# SpoVG antibody Fv: mutations by round

Target: putative septation protein SpoVG, from the Terrabacteria group.

Target sequence: MEITRVTVREIDMNMVKGIASIILDDCFVVHDLRIVDGDRGYFVAMPSRKLPNGDFKDIAHPLNSETREKIQEAVLREFFKVKKGKGEKLQAEEVF

Starting antibody Fv, heavy and light chains, each numbered sequentially from its first residue: VH: EVQLVESGGGLVQPDGSLRLSCAVSGYTFSLSSVENWIRQTPGKGLEWVASVFGSGTTYYNPSVKGRITISRDGSKNTFYLQMNSLRAEDTAVYYCAKNGVYRSGRSGFVWGQGTLVTVSS VL: DIQLTQSPSSLSASVGDRVTITCRASKSLSERQERLLNWYQQKPGRAPKLLIYAASSLQSGVPSRFSGSGSGTDFTLTISSLQPEDFATYYCQQLRRSSVTFGQGTKVEIK

No laboratory binding data support anything below; the structures and the outcomes alike are computed predictions.

## Heavy serine 32 to glycine, heavy arginine 106 to tyrosine

The starting design was the first template. In CDR-H1, heavy Ser32 hydrogen-bonded to target Glu73. In CDR-H3, the side chain of heavy Arg106 hydrogen-bonded to the backbone of target Arg40 and Tyr42 and packed against target Arg40 and Phe43.

Binding with the two mutations was predicted to worsen, so the template stayed as it was. The model gave no reliable placement for either new residue. Both mutations replaced side chains that had made polar contacts, which may have contributed, but the round could not say which one mattered.

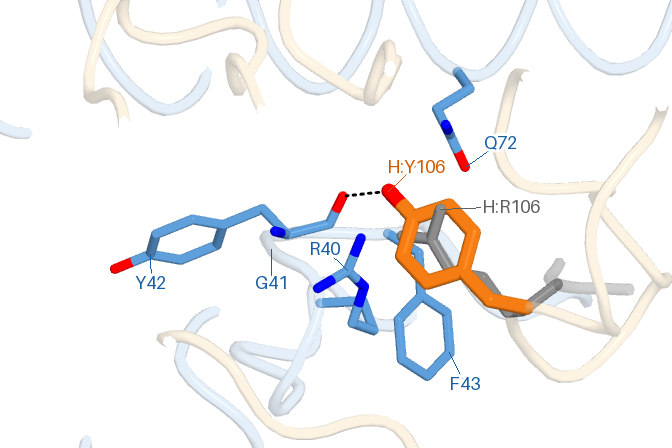
Close-up of heavy arginine 106 to tyrosine, old side chain in gray and new one in orange, with target Arg40, Gly41, Tyr42, Phe43 and Gln72 in blue. The close-ups each come from a single predicted structure, whose polar contacts are dashed; a bond that most other predictions lack is treated as absent in the text.

## Heavy tyrosine 102 to isoleucine, heavy glycine 105 to proline

Both positions were in CDR-H3. Heavy Tyr102 hydrogen-bonded to target Arg68 through its own backbone, and heavy Gly105 made only slight contact with target Phe43.

With this pair, the predicted affinity of the binder for the target fell, and neither mutation was kept. The new contacts could not be read with confidence. Proline stiffens a backbone, so it may have disturbed the loop, though the isoleucine was never tested separately.

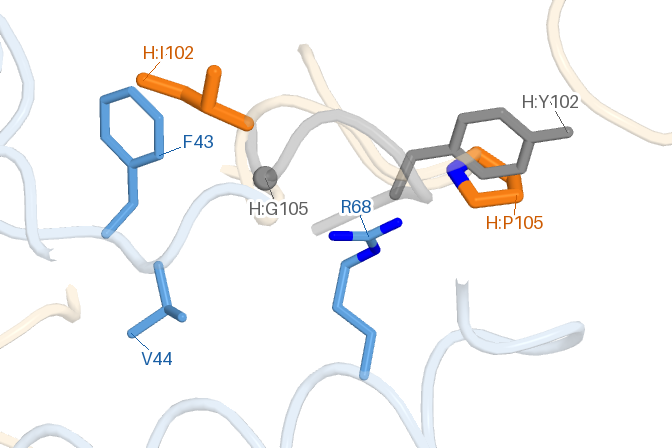
Close-up of heavy tyrosine 102 to isoleucine and heavy glycine 105 to proline, with the variant laid onto the earlier design's pose and target Phe43, Val44 and Arg68 drawn.

## Light arginine 96 to isoleucine

Light Arg96, in CDR-L3, hydrogen-bonded to target Arg40 through its backbone rather than its side chain.

The annotation for light arginine 96 to isoleucine read as a prediction of a probably worse binder. The template did not change. No trustworthy position was modelled for Ile96. Isoleucine has a backbone too, so the listed contact does not by itself explain the loss.

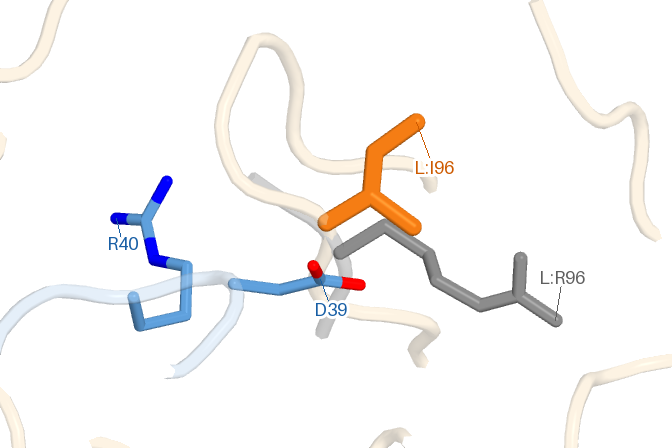
Close-up of light arginine 96 to isoleucine, with target Asp39 and Arg40 drawn.

## Heavy arginine 106 to histidine

This round returned to heavy Arg106, whose side chain still bonded to the backbone of target Arg40 and Tyr42 and packed on target Arg40 and Phe43.

The predicted outcome of heavy arginine 106 to histidine for engagement of the target was an improvement, and His106 was carried forward in a new template. Its side chain kept the hydrogen bond to the backbone of target Arg40 and the packing on Arg40 and Phe43, gave up the bond to Tyr42, and gained one to target Gln72. In CDR-H1, heavy Ser30 now packed on target Glu73, while heavy Leu31 made a backbone hydrogen bond to Glu73 and shifted its packing from target Phe80 to Leu76. A likely reason is that histidine was more compact and usually less positively charged beside target Arg40, yet still polar.

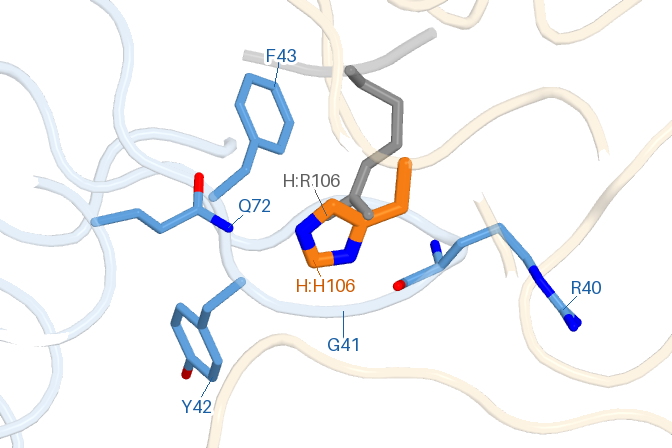
Close-up of heavy arginine 106 to histidine, with target Arg40, Gly41, Tyr42, Phe43 and Gln72 drawn.

## Heavy glycine 105 to tryptophan

Heavy Gly105, next to the new His106, still made only slight contact with target Phe43.

Binding affinity following heavy glycine 105 to tryptophan was predicted to be far lower, and glycine stayed in the template. Trp105 had no dependable pose. Tryptophan is the largest side chain and glycine has none, so crowding was the probable cause.

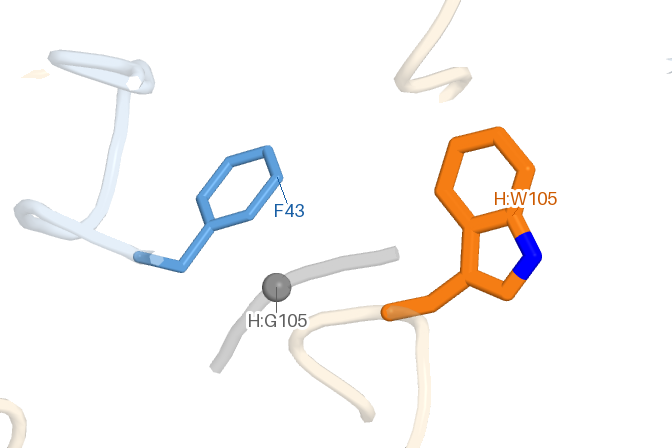
Close-up of heavy glycine 105 to tryptophan, with target Phe43 drawn.

## Heavy arginine 103 to glutamate, light leucine 36 to valine

In the template, heavy Arg103 in CDR-H3 formed a salt bridge with target Asp58, packed on it, and hydrogen-bonded through its side chain to the backbone of target Phe56. Light Leu36 in CDR-L1 lightly touched target Asp39 and Arg40.

For this pair, predicted binding to the target was far lower, and both mutations were dropped. Neither new side chain was placed with confidence. Glutamate would have set a negative charge near the negative Asp58, a plausible source of harm, but the valine could have contributed as well.

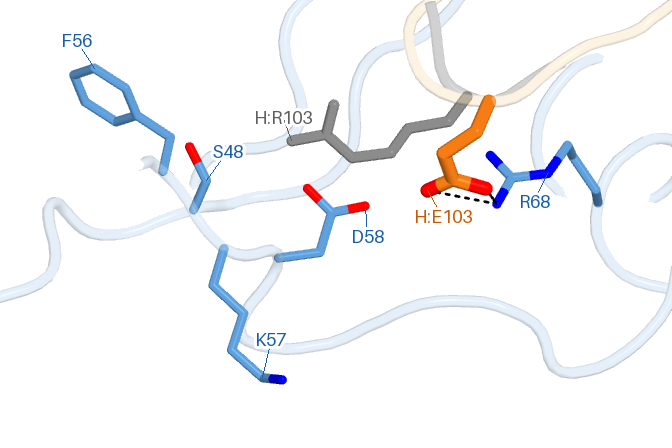
Close-up of heavy arginine 103 to glutamate, with target Ser48, Phe56, Lys57, Asp58 and Arg68 drawn.

## Light leucine 36 to valine

The valine was then tried alone, against the same slight contacts with target Asp39 and Arg40.

Binding with light leucine 36 to valine was predicted to worsen greatly, and leucine remained. The interface around Val36 could not be resolved. Valine is a little smaller, but such light contacts do not account for so large a drop. The result also meant that the previous round could not be blamed on Glu103 alone.

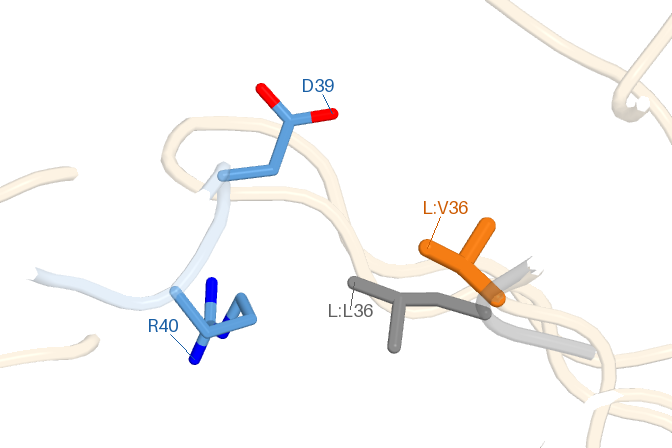
Close-up of light leucine 36 to valine, with the variant laid onto the earlier design's pose and target Asp39 and Arg40 drawn.

## Heavy valine 34 to isoleucine

Heavy Val34, in CDR-H1, packed against target Arg40.

With heavy valine 34 to isoleucine, the predicted affinity of the binder for the target fell sharply, and the template kept its valine. The pose of Ile34 was too uncertain to interpret. Isoleucine is slightly larger, so tight space is possible, but the contacts did not show it.

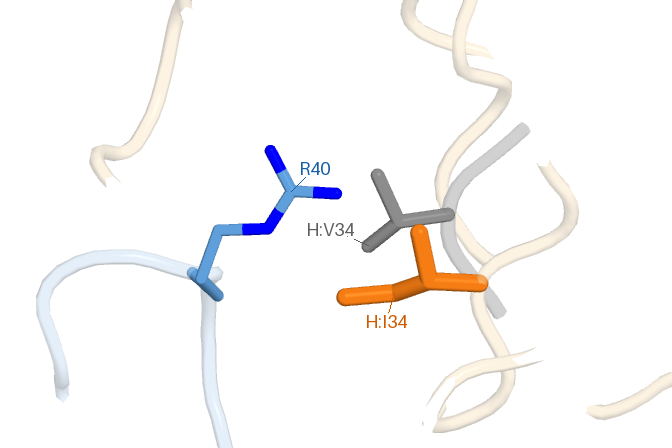
Close-up of heavy valine 34 to isoleucine, with target Arg40 drawn.

## Heavy serine 30 to glycine, heavy asparagine 99 to arginine

Heavy Ser30 in CDR-H1 hydrogen-bonded to target Glu73 and packed on it. Heavy Asn99 in CDR-H3 hydrogen-bonded to target Arg40.

The annotation for the pair predicted a probably much worse binder, and both original residues stayed. No firm contacts could be assigned to Gly30 or Arg99. Arginine at 99 would have brought positive charge toward the positive Arg40, which may have hurt, although the glycine was not ruled out.

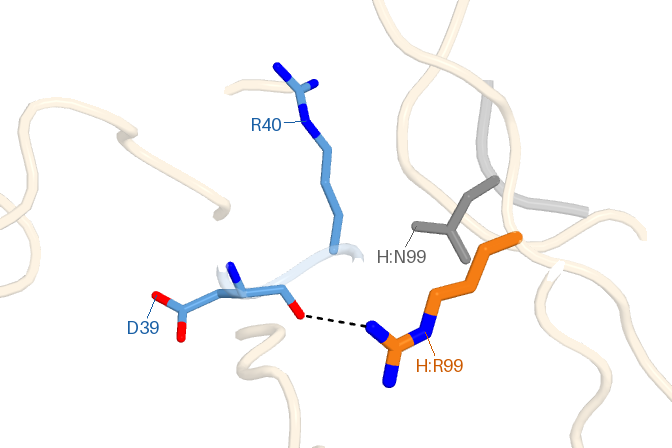
Close-up of heavy asparagine 99 to arginine, with target Asp39 and Arg40 drawn.

## Heavy serine 30 to asparagine, heavy asparagine 36 to glutamine

Heavy Ser30 had the same contacts with target Glu73 as before. Heavy Asn36, also in CDR-H1, hydrogen-bonded to target Arg40.

The predicted outcome of this pair for engagement of the target was a large loss, and neither mutation entered the template. The model was unsure where both new residues sat. Each was longer than the one it replaced while remaining polar, so size may have been the problem, at one position or both.

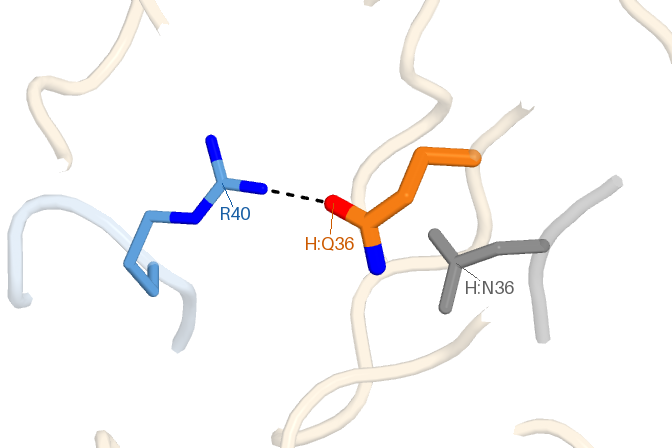
Close-up of heavy asparagine 36 to glutamine, with target Arg40 drawn.

## Heavy serine 32 to glycine, light arginine 97 to lysine

By now heavy Ser32 hydrogen-bonded to target Gln72 and Glu73, packed on Gln72, and added a backbone hydrogen bond to Glu73. Light Arg97 in CDR-L3 formed a salt bridge with target Asp37, hydrogen-bonded through its side chain to the backbone of target Gly38, shared a backbone-to-backbone hydrogen bond with target Asp39, and packed on Asp39.

Binding affinity following the two mutations was predicted to be lower, and the template was unchanged. Gly32 made only light contact with target Tyr42, Gln72 and Leu76, and Lys97 kept only the packing on Asp39. Heavy Lys98 gained a salt bridge with target Glu69, but heavy Ser30 lost its hydrogen bond to Glu73, and light Glu34 lost its packing on target Met15 and Phe43. Lysine has arginine's charge but fewer hydrogen-bonding groups, which may explain part of the loss; the glycine's share was unclear.

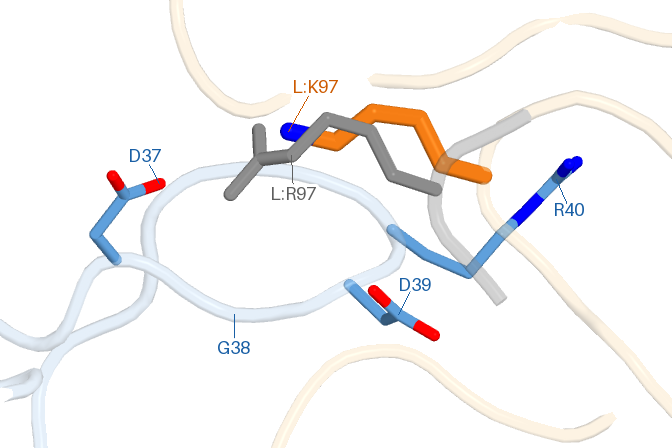
Close-up of light arginine 97 to lysine, with target Asp37, Gly38, Asp39 and Arg40 drawn.

## Heavy arginine 103 to glycine

Heavy Arg103 was changed on its own, with its salt bridge to target Asp58 and its side-chain hydrogen bond to the backbone of target Phe56 in place.

For heavy arginine 103 to glycine, predicted binding to the target was far lower, and arginine was retained. The contacts around Gly103 were not modelled reliably. Glycine has no side chain and no charge to offer Asp58, the likely reason for the drop.

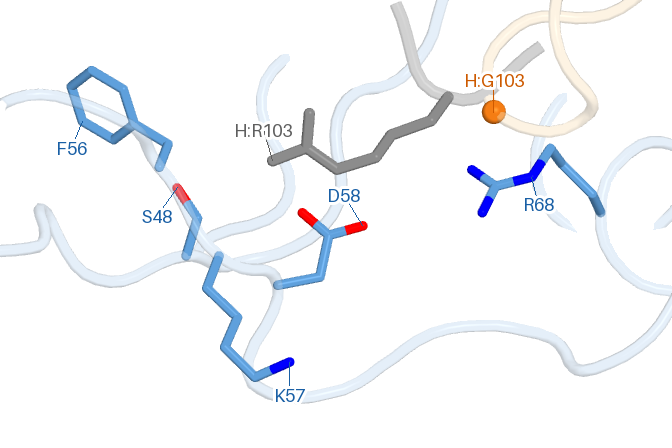
Close-up of heavy arginine 103 to glycine, with target Ser48, Phe56, Lys57, Asp58 and Arg68 drawn.

## Heavy glutamate 35 to tyrosine, heavy asparagine 99 to aspartate, heavy valine 101 to isoleucine

Heavy Glu35 in CDR-H1 had no lasting contact with the target. In CDR-H3, heavy Asn99 hydrogen-bonded to target Arg40 and heavy Val101 packed on target Arg68 and Glu69.

Binding with the three mutations was predicted to improve, and all three joined the template. Asp99 formed a salt bridge with target Arg40, and Ile101 packed on target Gln72 instead. Tyr35 still made no lasting contact. Heavy Tyr27 gained packing on target Glu69, and heavy His106 on target Gly41. Heavy Leu31 packed on target Phe80 again, losing its contacts with Glu73, Leu76 and Arg77. Opposite charges at Asp99 and Arg40 probably helped, but the mutations were not separated.

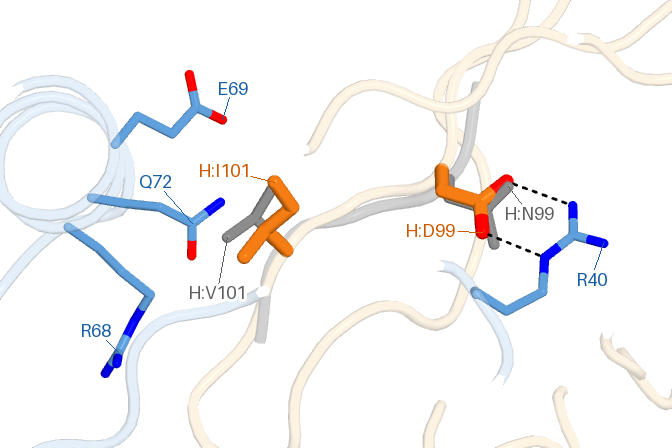
Close-up of heavy valine 101 to isoleucine and heavy asparagine 99 to aspartate, with target Arg40, Arg68, Glu69 and Gln72 drawn.

## Light glutamine 33 to leucine

Light Gln33, in CDR-L1, had no lasting contact with the target.

With light glutamine 33 to leucine, the predicted affinity of the binder for the target stayed about where it was, and the template kept glutamine. Leu33 only grazed target Asp39, in keeping with a position that carried little of the interface.

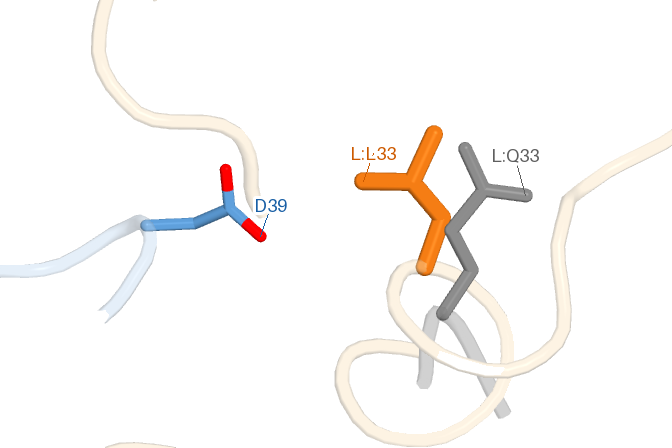
Close-up of light glutamine 33 to leucine, with target Asp39 drawn.

## Heavy leucine 31 to alanine, heavy serine 32 to glycine

Heavy Leu31 packed on target Phe80, and heavy Ser32 hydrogen-bonded to target Gln72.

The annotation for this pair predicted a probably better binder, and both mutations were carried forward. Ala31 packed on target Leu76 and Phe80, and Gly32 lightly touched target Tyr42, Gln72 and Leu76. Heavy Ile101 added packing on target Arg68, while heavy Ser30 lost its hydrogen bond to Glu73. Smaller side chains may have suited this helical surface, with alanine still nonpolar, but the two effects were not isolated.

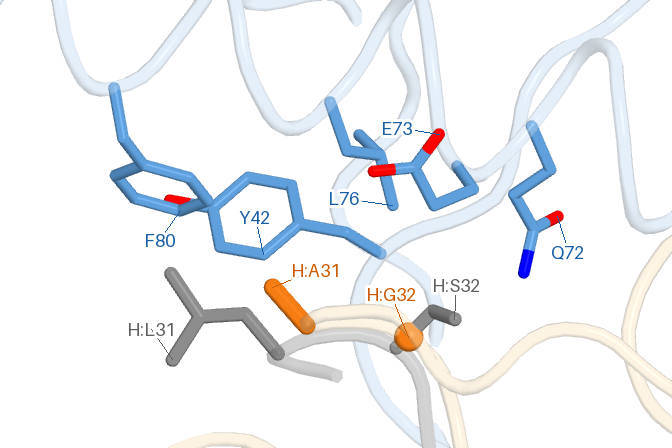
Close-up of heavy leucine 31 to alanine and heavy serine 32 to glycine, with target Tyr42, Gln72, Glu73, Leu76 and Phe80 drawn.

## Final design

The last template was the best design overall. It carried heavy Ala31, Gly32, Tyr35, Asp99, Ile101 and His106, and its binding was predicted to be far better than that of the starting design.

Final heavy and light chains: VH: EVQLVESGGGLVQPDGSLRLSCAVSGYTFSAGSVYNWIRQTPGKGLEWVASVFGSGTTYYNPSVKGRITISRDGSKNTFYLQMNSLRAEDTAVYYCAKDGIYRSGHSGFVWGQGTLVTVSS VL: DIQLTQSPSSLSASVGDRVTITCRASKSLSERQERLLNWYQQKPGRAPKLLIYAASSLQSGVPSRFSGSGSGTDFTLTISSLQPEDFATYYCQQLRRSSVTFGQGTKVEIK

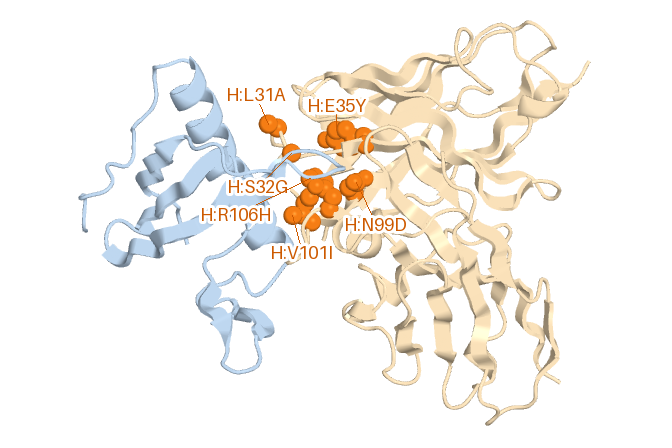
The whole final complex, with the target in pale blue, the binder in pale orange, and the side chains that differ from the start as orange spheres.

## What this target wants from a binder

The predictions favored a binder built around target Arg40. Heavy Val34, Asn36, Phe53, Asp99 and His106 met it, along with light Leu95 and the backbone of light Arg96. Compact, polar histidine was favored at heavy 106. Aspartate at heavy 99 appeared in an improved combination and arginine in a poor one, which fits a preference for negative charge there, though neither was tested alone.

The target's acidic patches called for positive side chains. Heavy Arg103 paired with Asp58, and replacing it with glycine alone was predicted to be very costly. Light Arg97 paired with Asp37, and lysine looked like a weaker substitute, though only alongside another mutation. Heavy Lys98 with Glu69 and light Arg32 with Asp39 followed the same pattern but were never mutated.

Along the helix from Glu66 to Phe80, small or nonpolar residues at heavy 31 and 101 accompanied predicted gains. Glycine at heavy 32 was in one improved pair and two worse ones, so its value depended on its partners or remained unresolved.

The predictions advised against bulk at heavy 105, isoleucine at heavy 34 or light 96, and valine at light 36, even where the contacts gave no full reason. Light 33 appeared tolerant.